Our starting design is a 73-residue minibinder with three helices, modelled against the strands and loops of small ribosomal subunit protein uS8c from Palmophyllaceae.

Here is the target: MITDPIADILTRIRNSIARKHPFVILPLTKYAKIFAKILLDEGYILTVDEQFNENKKILILFLKYKYENKQKVSIFTSLKRISRPGLRVYINHKNIPYVLGGMGIAIISTSQGIFSDRKARQLNLGGELLCTIW

And the starting binder: DDNLTEEDYEELVRLFMRLFAEVKEMIRRGASRREIADYIQRFIDENREKISRLVSKAQLRELVDALLGVRRQ

Along the binder's first helix, Val13, Phe16, Met17 and Phe20 gather around target Phe62, while Lys24 pairs with target Asp49. The third helix covers target Phe23 and Ile25.

Every structure and binding effect here is a computational call, not a measurement. Each set of swaps goes into the working design, our best so far.

## Design 1

We begin with tryptophan in place of Asn3, phenylalanine in place of Gln59 and glutamine in place of Gly69. Asn3 has no stable partner, Gln59 hydrogen-bonds to target His21 and Phe23, and Gly69 grazes target Asn53 and Lys56. Modeling suggests the binder loses affinity. No reliable pose emerges to explain why.

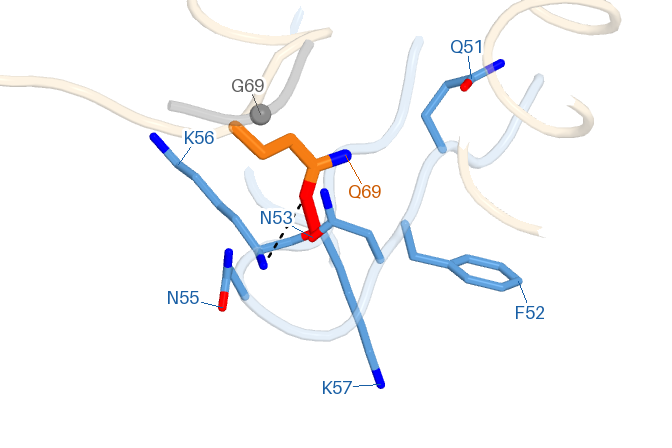
Glutamine (orange) in place of Gly69 (gray), with target residues including Asn53 and Lys56 in blue. In every panel, a dashed line is a polar contact in that particular model; only those that persist from model to model count as bonds in the text.

## Design 2

Next come alanine in place of Val23, methionine in place of Ile27 and tyrosine in place of Ser56. Ile27 rests against target Asn53, while Val23 and Ser56 skim target Gln51 and His21, respectively. This sequence is predicted to bind far more loosely. Its placement is uncertain, and we cannot single out a swap.

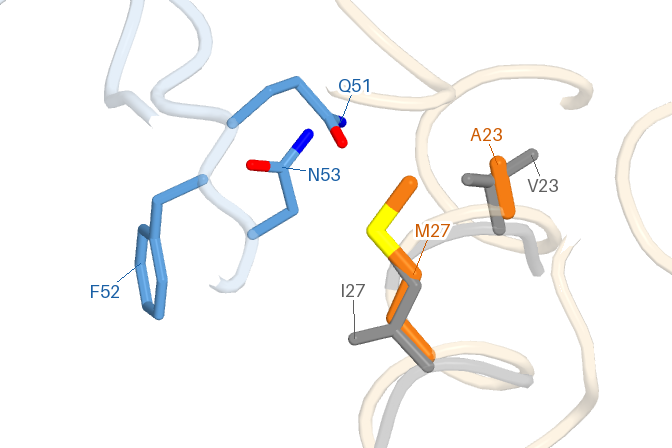
Methionine in place of Ile27 and alanine in place of Val23, near target Gln51 and Asn53.

## Design 3

Now we try arginine in place of Tyr9, methionine in place of Val13 and serine in place of Leu67. Tyr9 hydrogen-bonds to the target backbone at Pro22 and Leu63, Val13 meets target Phe62, and Leu67 meets target Gln51. In prediction, the binder falls far behind the working design. The pose is unresolved, though losing Tyr9's anchorage may contribute.

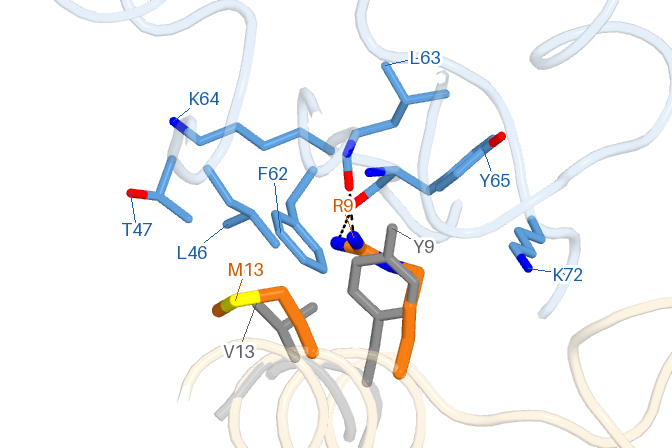
Arginine in place of Tyr9 and methionine in place of Val13, near target Phe62, Leu63 and Tyr65.

## Design 4

Consider phenylalanine in place of Leu12, glutamate in place of Ser56 and leucine in place of Gln59. Leu12 has no lasting contact, Ser56 brushes target His21, and Gln59 hydrogen-bonds to target His21 and Phe23. Together, these swaps are a predicted improvement for binding, and we carry them forward.

Phe12 reaches target Pro22. Glu56 forms a salt bridge with target Arg19 and a hydrogen bond with target His21. Leu59 gives up glutamine's hydrogen bonds but still lies against both rings. Added nonpolar contact and charge pairing may share the credit.

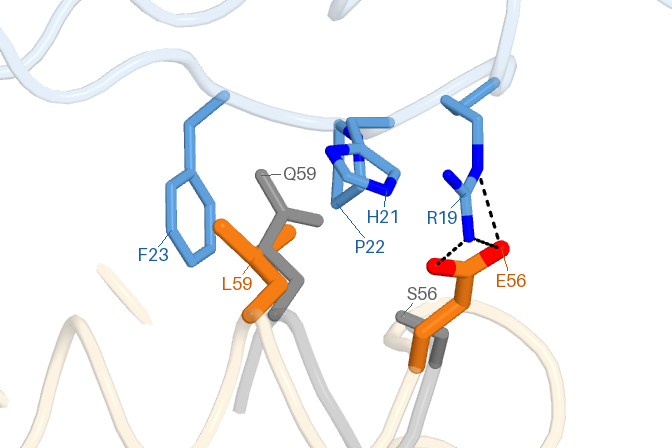
Leucine in place of Gln59 and glutamate in place of Ser56, near target Arg19, His21 and Phe23.

## Design 5

Here we put tryptophan in place of Phe20 and isoleucine in place of Leu54. Phe20 nestles against target Asp49, Ile60 and Phe62, while Leu54 grazes target Pro22 and Lys72. Modeling suggests a large loss of affinity. There is no dependable pose, but the bigger ring may not fit.

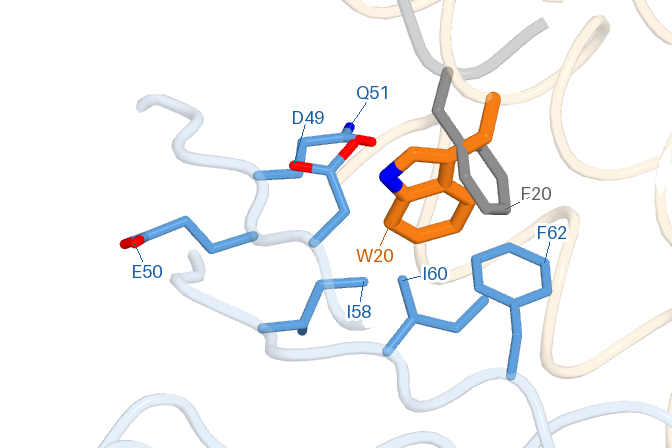
Tryptophan in place of Phe20, near target Asp49, Ile60 and Phe62.

## Design 6

Take asparagine in place of Asp1, glutamate in place of Asp2 and methionine in place of Leu59. Only Leu59 engages the target, at His21 and Phe23. This sequence is expected to bind more loosely. Met59 keeps those partners, but binder Met17 loses target Asp49. Perhaps flexible methionine fits less snugly than leucine.

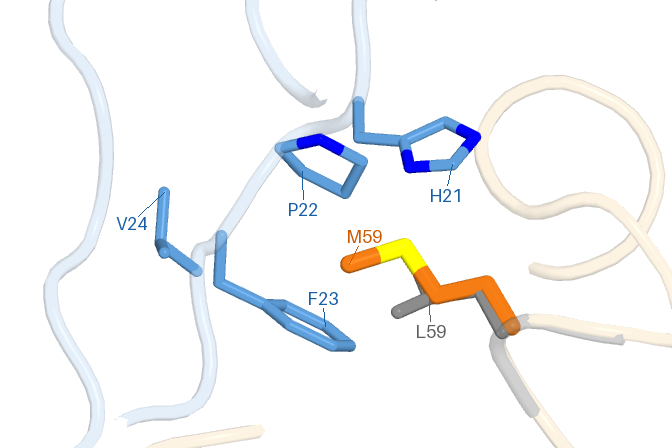
Methionine in place of Leu59, beside target His21 and Phe23.

## Design 7

We pair lysine in place of Gln41, away from the interface, with isoleucine in place of Leu54, which skims target Pro22 and Lys72. In the model, this binder appears to outbind the working design, so both swaps stay.

Ile54 settles against target Pro22, possibly helped by its different branching, while Lys41 finds no partner. This also points to tryptophan as the likelier problem in design 5.

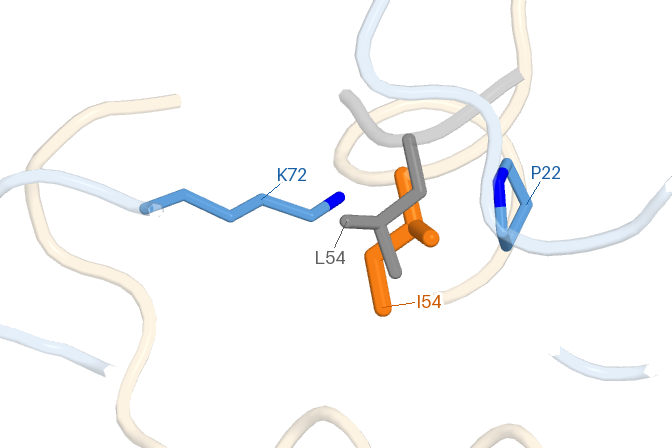
Isoleucine in place of Leu54, near target Pro22 and Lys72.

## Design 8

Next are methionine in place of Leu4, which brushes target Tyr67, and leucine in place of Val55, which touches target Phe23. The pair is a predicted setback for binding. Met4 stays peripheral, and Leu55 gains target Pro22 as binder Leu59 loses it. The longer side chain may crowd its neighbour.

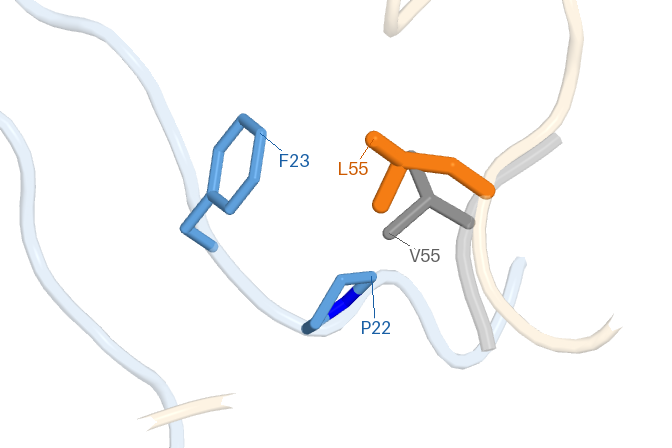
Leucine in place of Val55, beside target Pro22 and Phe23.

## Design 9

Now come phenylalanine in place of Tyr9 and isoleucine in place of both Met17 and Val55. Tyr9 hydrogen-bonds to the target backbone, Met17 spans target Thr47, Asp49 and Phe62, and Val55 meets target Phe23. Modeling suggests affinity drops sharply.

Without the hydroxyl, Phe9 loses those hydrogen bonds, and it no longer touches target Leu46 or Leu63. Ile17 misses target Asp49, while Ile55 keeps its partner. The hydroxyl is a plausible cause, though it isn't tested alone.

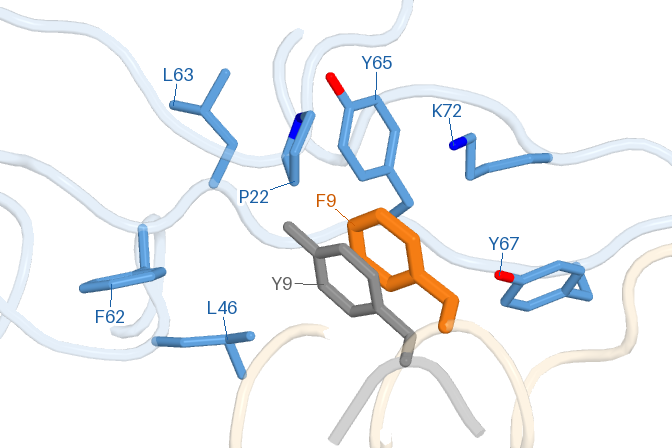
Phenylalanine in place of Tyr9, near target Pro22, Leu46 and Leu63.

## Design 10

We try glutamine in place of Val13, alanine in place of Phe20 and methionine in place of Ile27. Val13 and Phe20 share target Phe62, and Ile27 grazes target Phe52. This sequence is predicted to bind much more loosely. Lacking a trustworthy pose, we can only suspect lost hydrophobic packing.

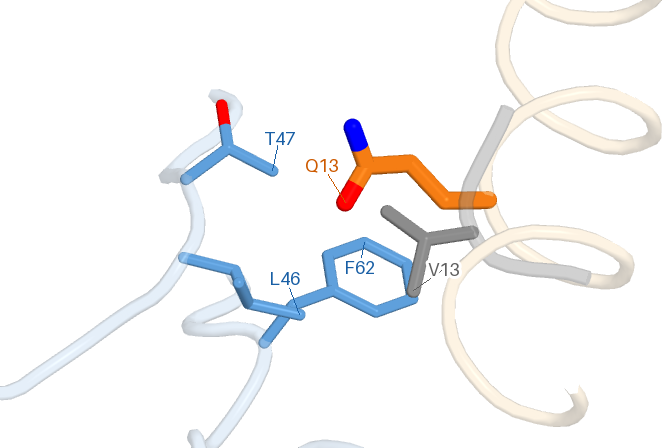
Glutamine in place of Val13, overlaid on the earlier pose near target Leu46, Thr47 and Phe62.

## Design 11

Consider alanine in place of Val13 and tryptophan in place of Phe20, both neighbours of target Phe62. The modelled binder appears to underperform the working design badly. Its placement is unclear, but this patch may need closely matched side-chain sizes.

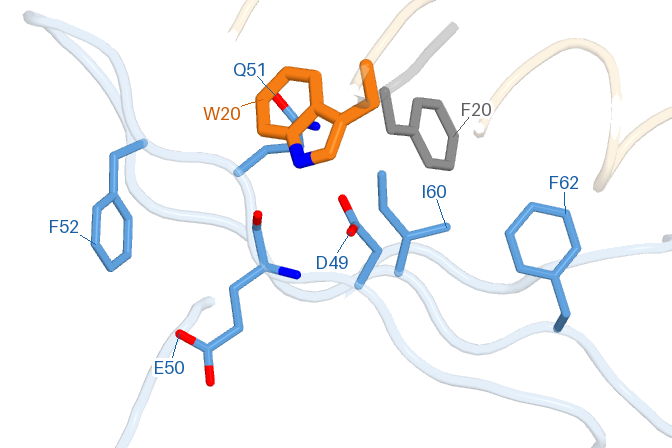
Tryptophan in place of Phe20, overlaid on the earlier pose near target Ile60 and Phe62.

## Design 12

Here are leucine in place of Glu10, aspartate in place of Ile27 and glutamine in place of Glu62. Glu10 has no stable partner, Ile27 skims target Phe52, and Glu62 leans on target Ile25. The set is a computed improvement for binding and joins the working design.

Leu10 finds target Leu46, and Gln62 keeps target Ile25. Asp27 hydrogen-bonds to target Asn53 and forms a salt bridge with target Lys56. These chemically matched additions probably outweigh the hydrogen bond that binder Lys24 loses to target Glu50's backbone.

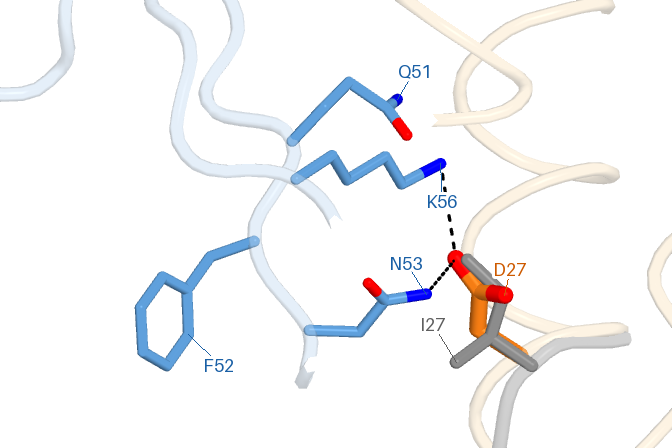
Aspartate in place of Ile27, near target Asn53 and Lys56.

## Design 13

We put proline in place of both Asn3 and Leu4, of which only Leu4 brushes the target, at Tyr67. Modeling suggests affinity is retained, and the working design stands. The prolines add no contacts. Elsewhere, Phe12 gains target Phe23 and Val55 gains target Pro22, perhaps offsetting Glu56's lost hydrogen bond to target His21.

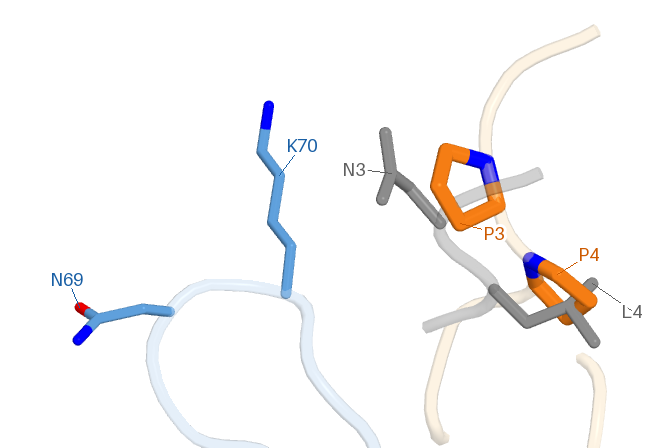
Prolines in place of Asn3 and Leu4, near target Asn69 and Lys70.

## Design 14

Take glutamate in place of Arg34 and alanine in place of Asp38, second-helix residues without target partners. This sequence is predicted to bind about as tightly, and we pass over it. Neither newcomer reaches the target, which is probably why.

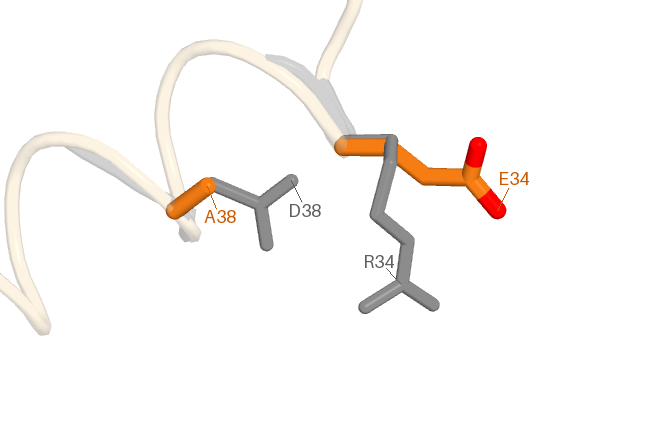
Glutamate in place of Arg34 and alanine in place of Asp38, with no target residue nearby.

## Design 15

Proline in place of Asn3 and Leu4 returns, with asparagine in place of Asp65. Only Leu4 even grazes the target, at Tyr67. In prediction, the binder matches the working design, which we keep. Contacts shift as in design 13, and Asn65 seems a bystander.

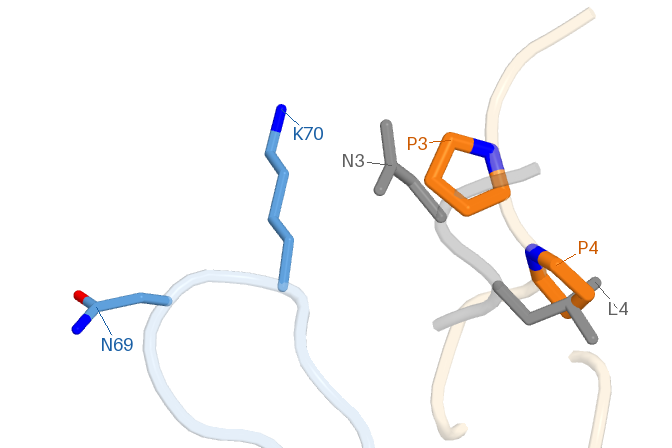
Prolines in place of Asn3 and Leu4, beside target Asn69 and Lys70.

## Design 16

Next come methionine in place of Phe20 and glutamate in place of both Asp27 and Ala66. Phe20 meets target Asp49, Ile60 and Phe62, Asp27 holds target Asn53 and Lys56, and Ala66 touches target Ile25. These swaps are a major predicted setback for binding. No pose is convincing, but removing a ring or pressing charge against a nonpolar surface could each hurt.

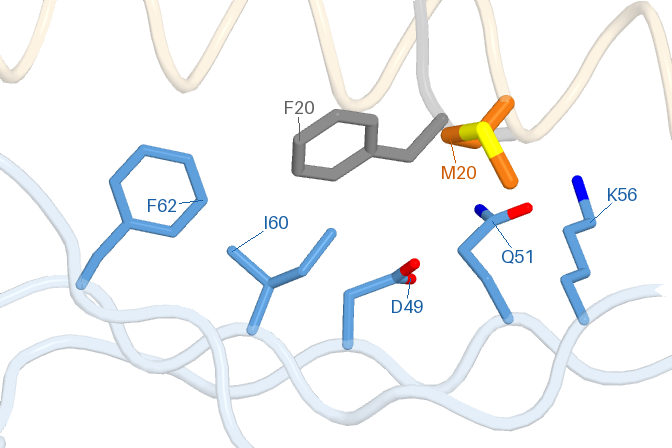
Methionine in place of Phe20, overlaid on the earlier pose near target Ile60 and Phe62.

## Design 17

We try tyrosine in place of Glu6, asparagine in place of Leu63 and alanine in place of Arg71. Glu6 meets target Tyr67, binder Leu63 covers target Phe23, Ile25 and Ile60, and Arg71 lacks a partner. Modeling suggests a steep loss of affinity. The pose is uncertain, though polar asparagine probably suits that hydrophobic patch poorly.

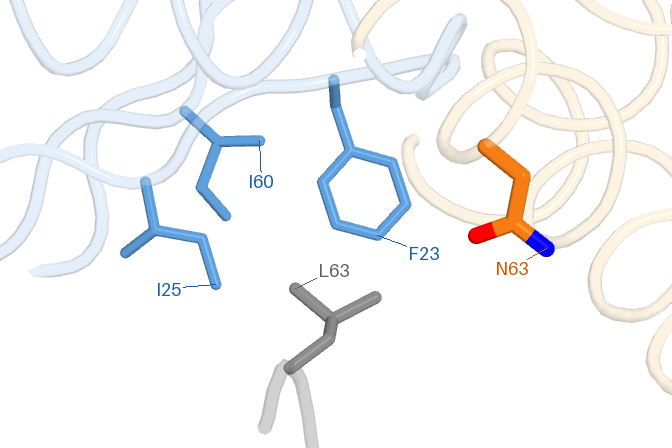
Asparagine in place of binder Leu63, overlaid on the earlier pose near target Phe23, Ile25 and Ile60.

## Design 18

Consider lysine in place of Arg33, which skims target Asn55, and leucine in place of Lys50, off the interface. This sequence is expected to bind with similar tightness, so we leave it. Phe12 gains target Phe23, but both swapped positions remain peripheral, likely explaining the tie.

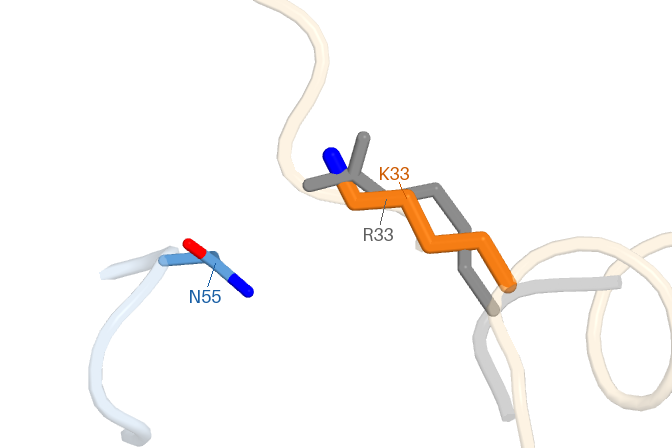
Lysine in place of Arg33, near target Asn55.

## What this target wants

Our overall best is design 12, which also carries the swaps from designs 4 and 7 and is predicted to bind far better than the start.

Here is its sequence: DDNLTEEDYLEFVRLFMRLFAEVKEMDRRGASRREIADYIKRFIDENREKISRIVEKALLRQLVDALLGVRRQ

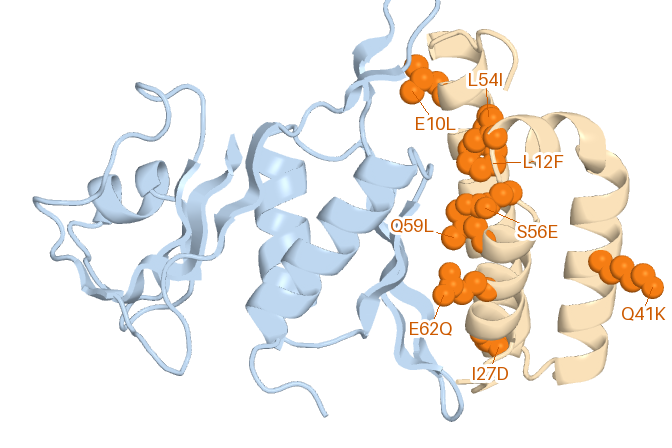
The whole final complex, with the target pale blue, the binder pale orange and side chains changed from the start as orange spheres.

The predictions favor a hydrophobic centre, with binder Val13, Phe16, Met17 and Phe20 around target Phe62, and binder Leu63 across target Phe23, Ile25 and Ile60. They favor extending it with nonpolar side chains: Leu10 against target Leu46, and Phe12, Ile54, Val55 and Leu59 around target Pro22 and Phe23.

At the edges, they favor polar groups with specific partners: Tyr9's hydroxyl for the target backbone, positive Lys24 for target Asp49, and acidic Asp27 and Glu56 for target Lys56 and His21, respectively.

Because the swaps come in groups, the warnings are inferences. On the binder, the predictions argue against replacing Phe20 or Val13, removing Tyr9's hydroxyl, enlarging Val55, or making Leu63 or Ala66 polar. Swaps confined to positions away from the interface bring little predicted benefit.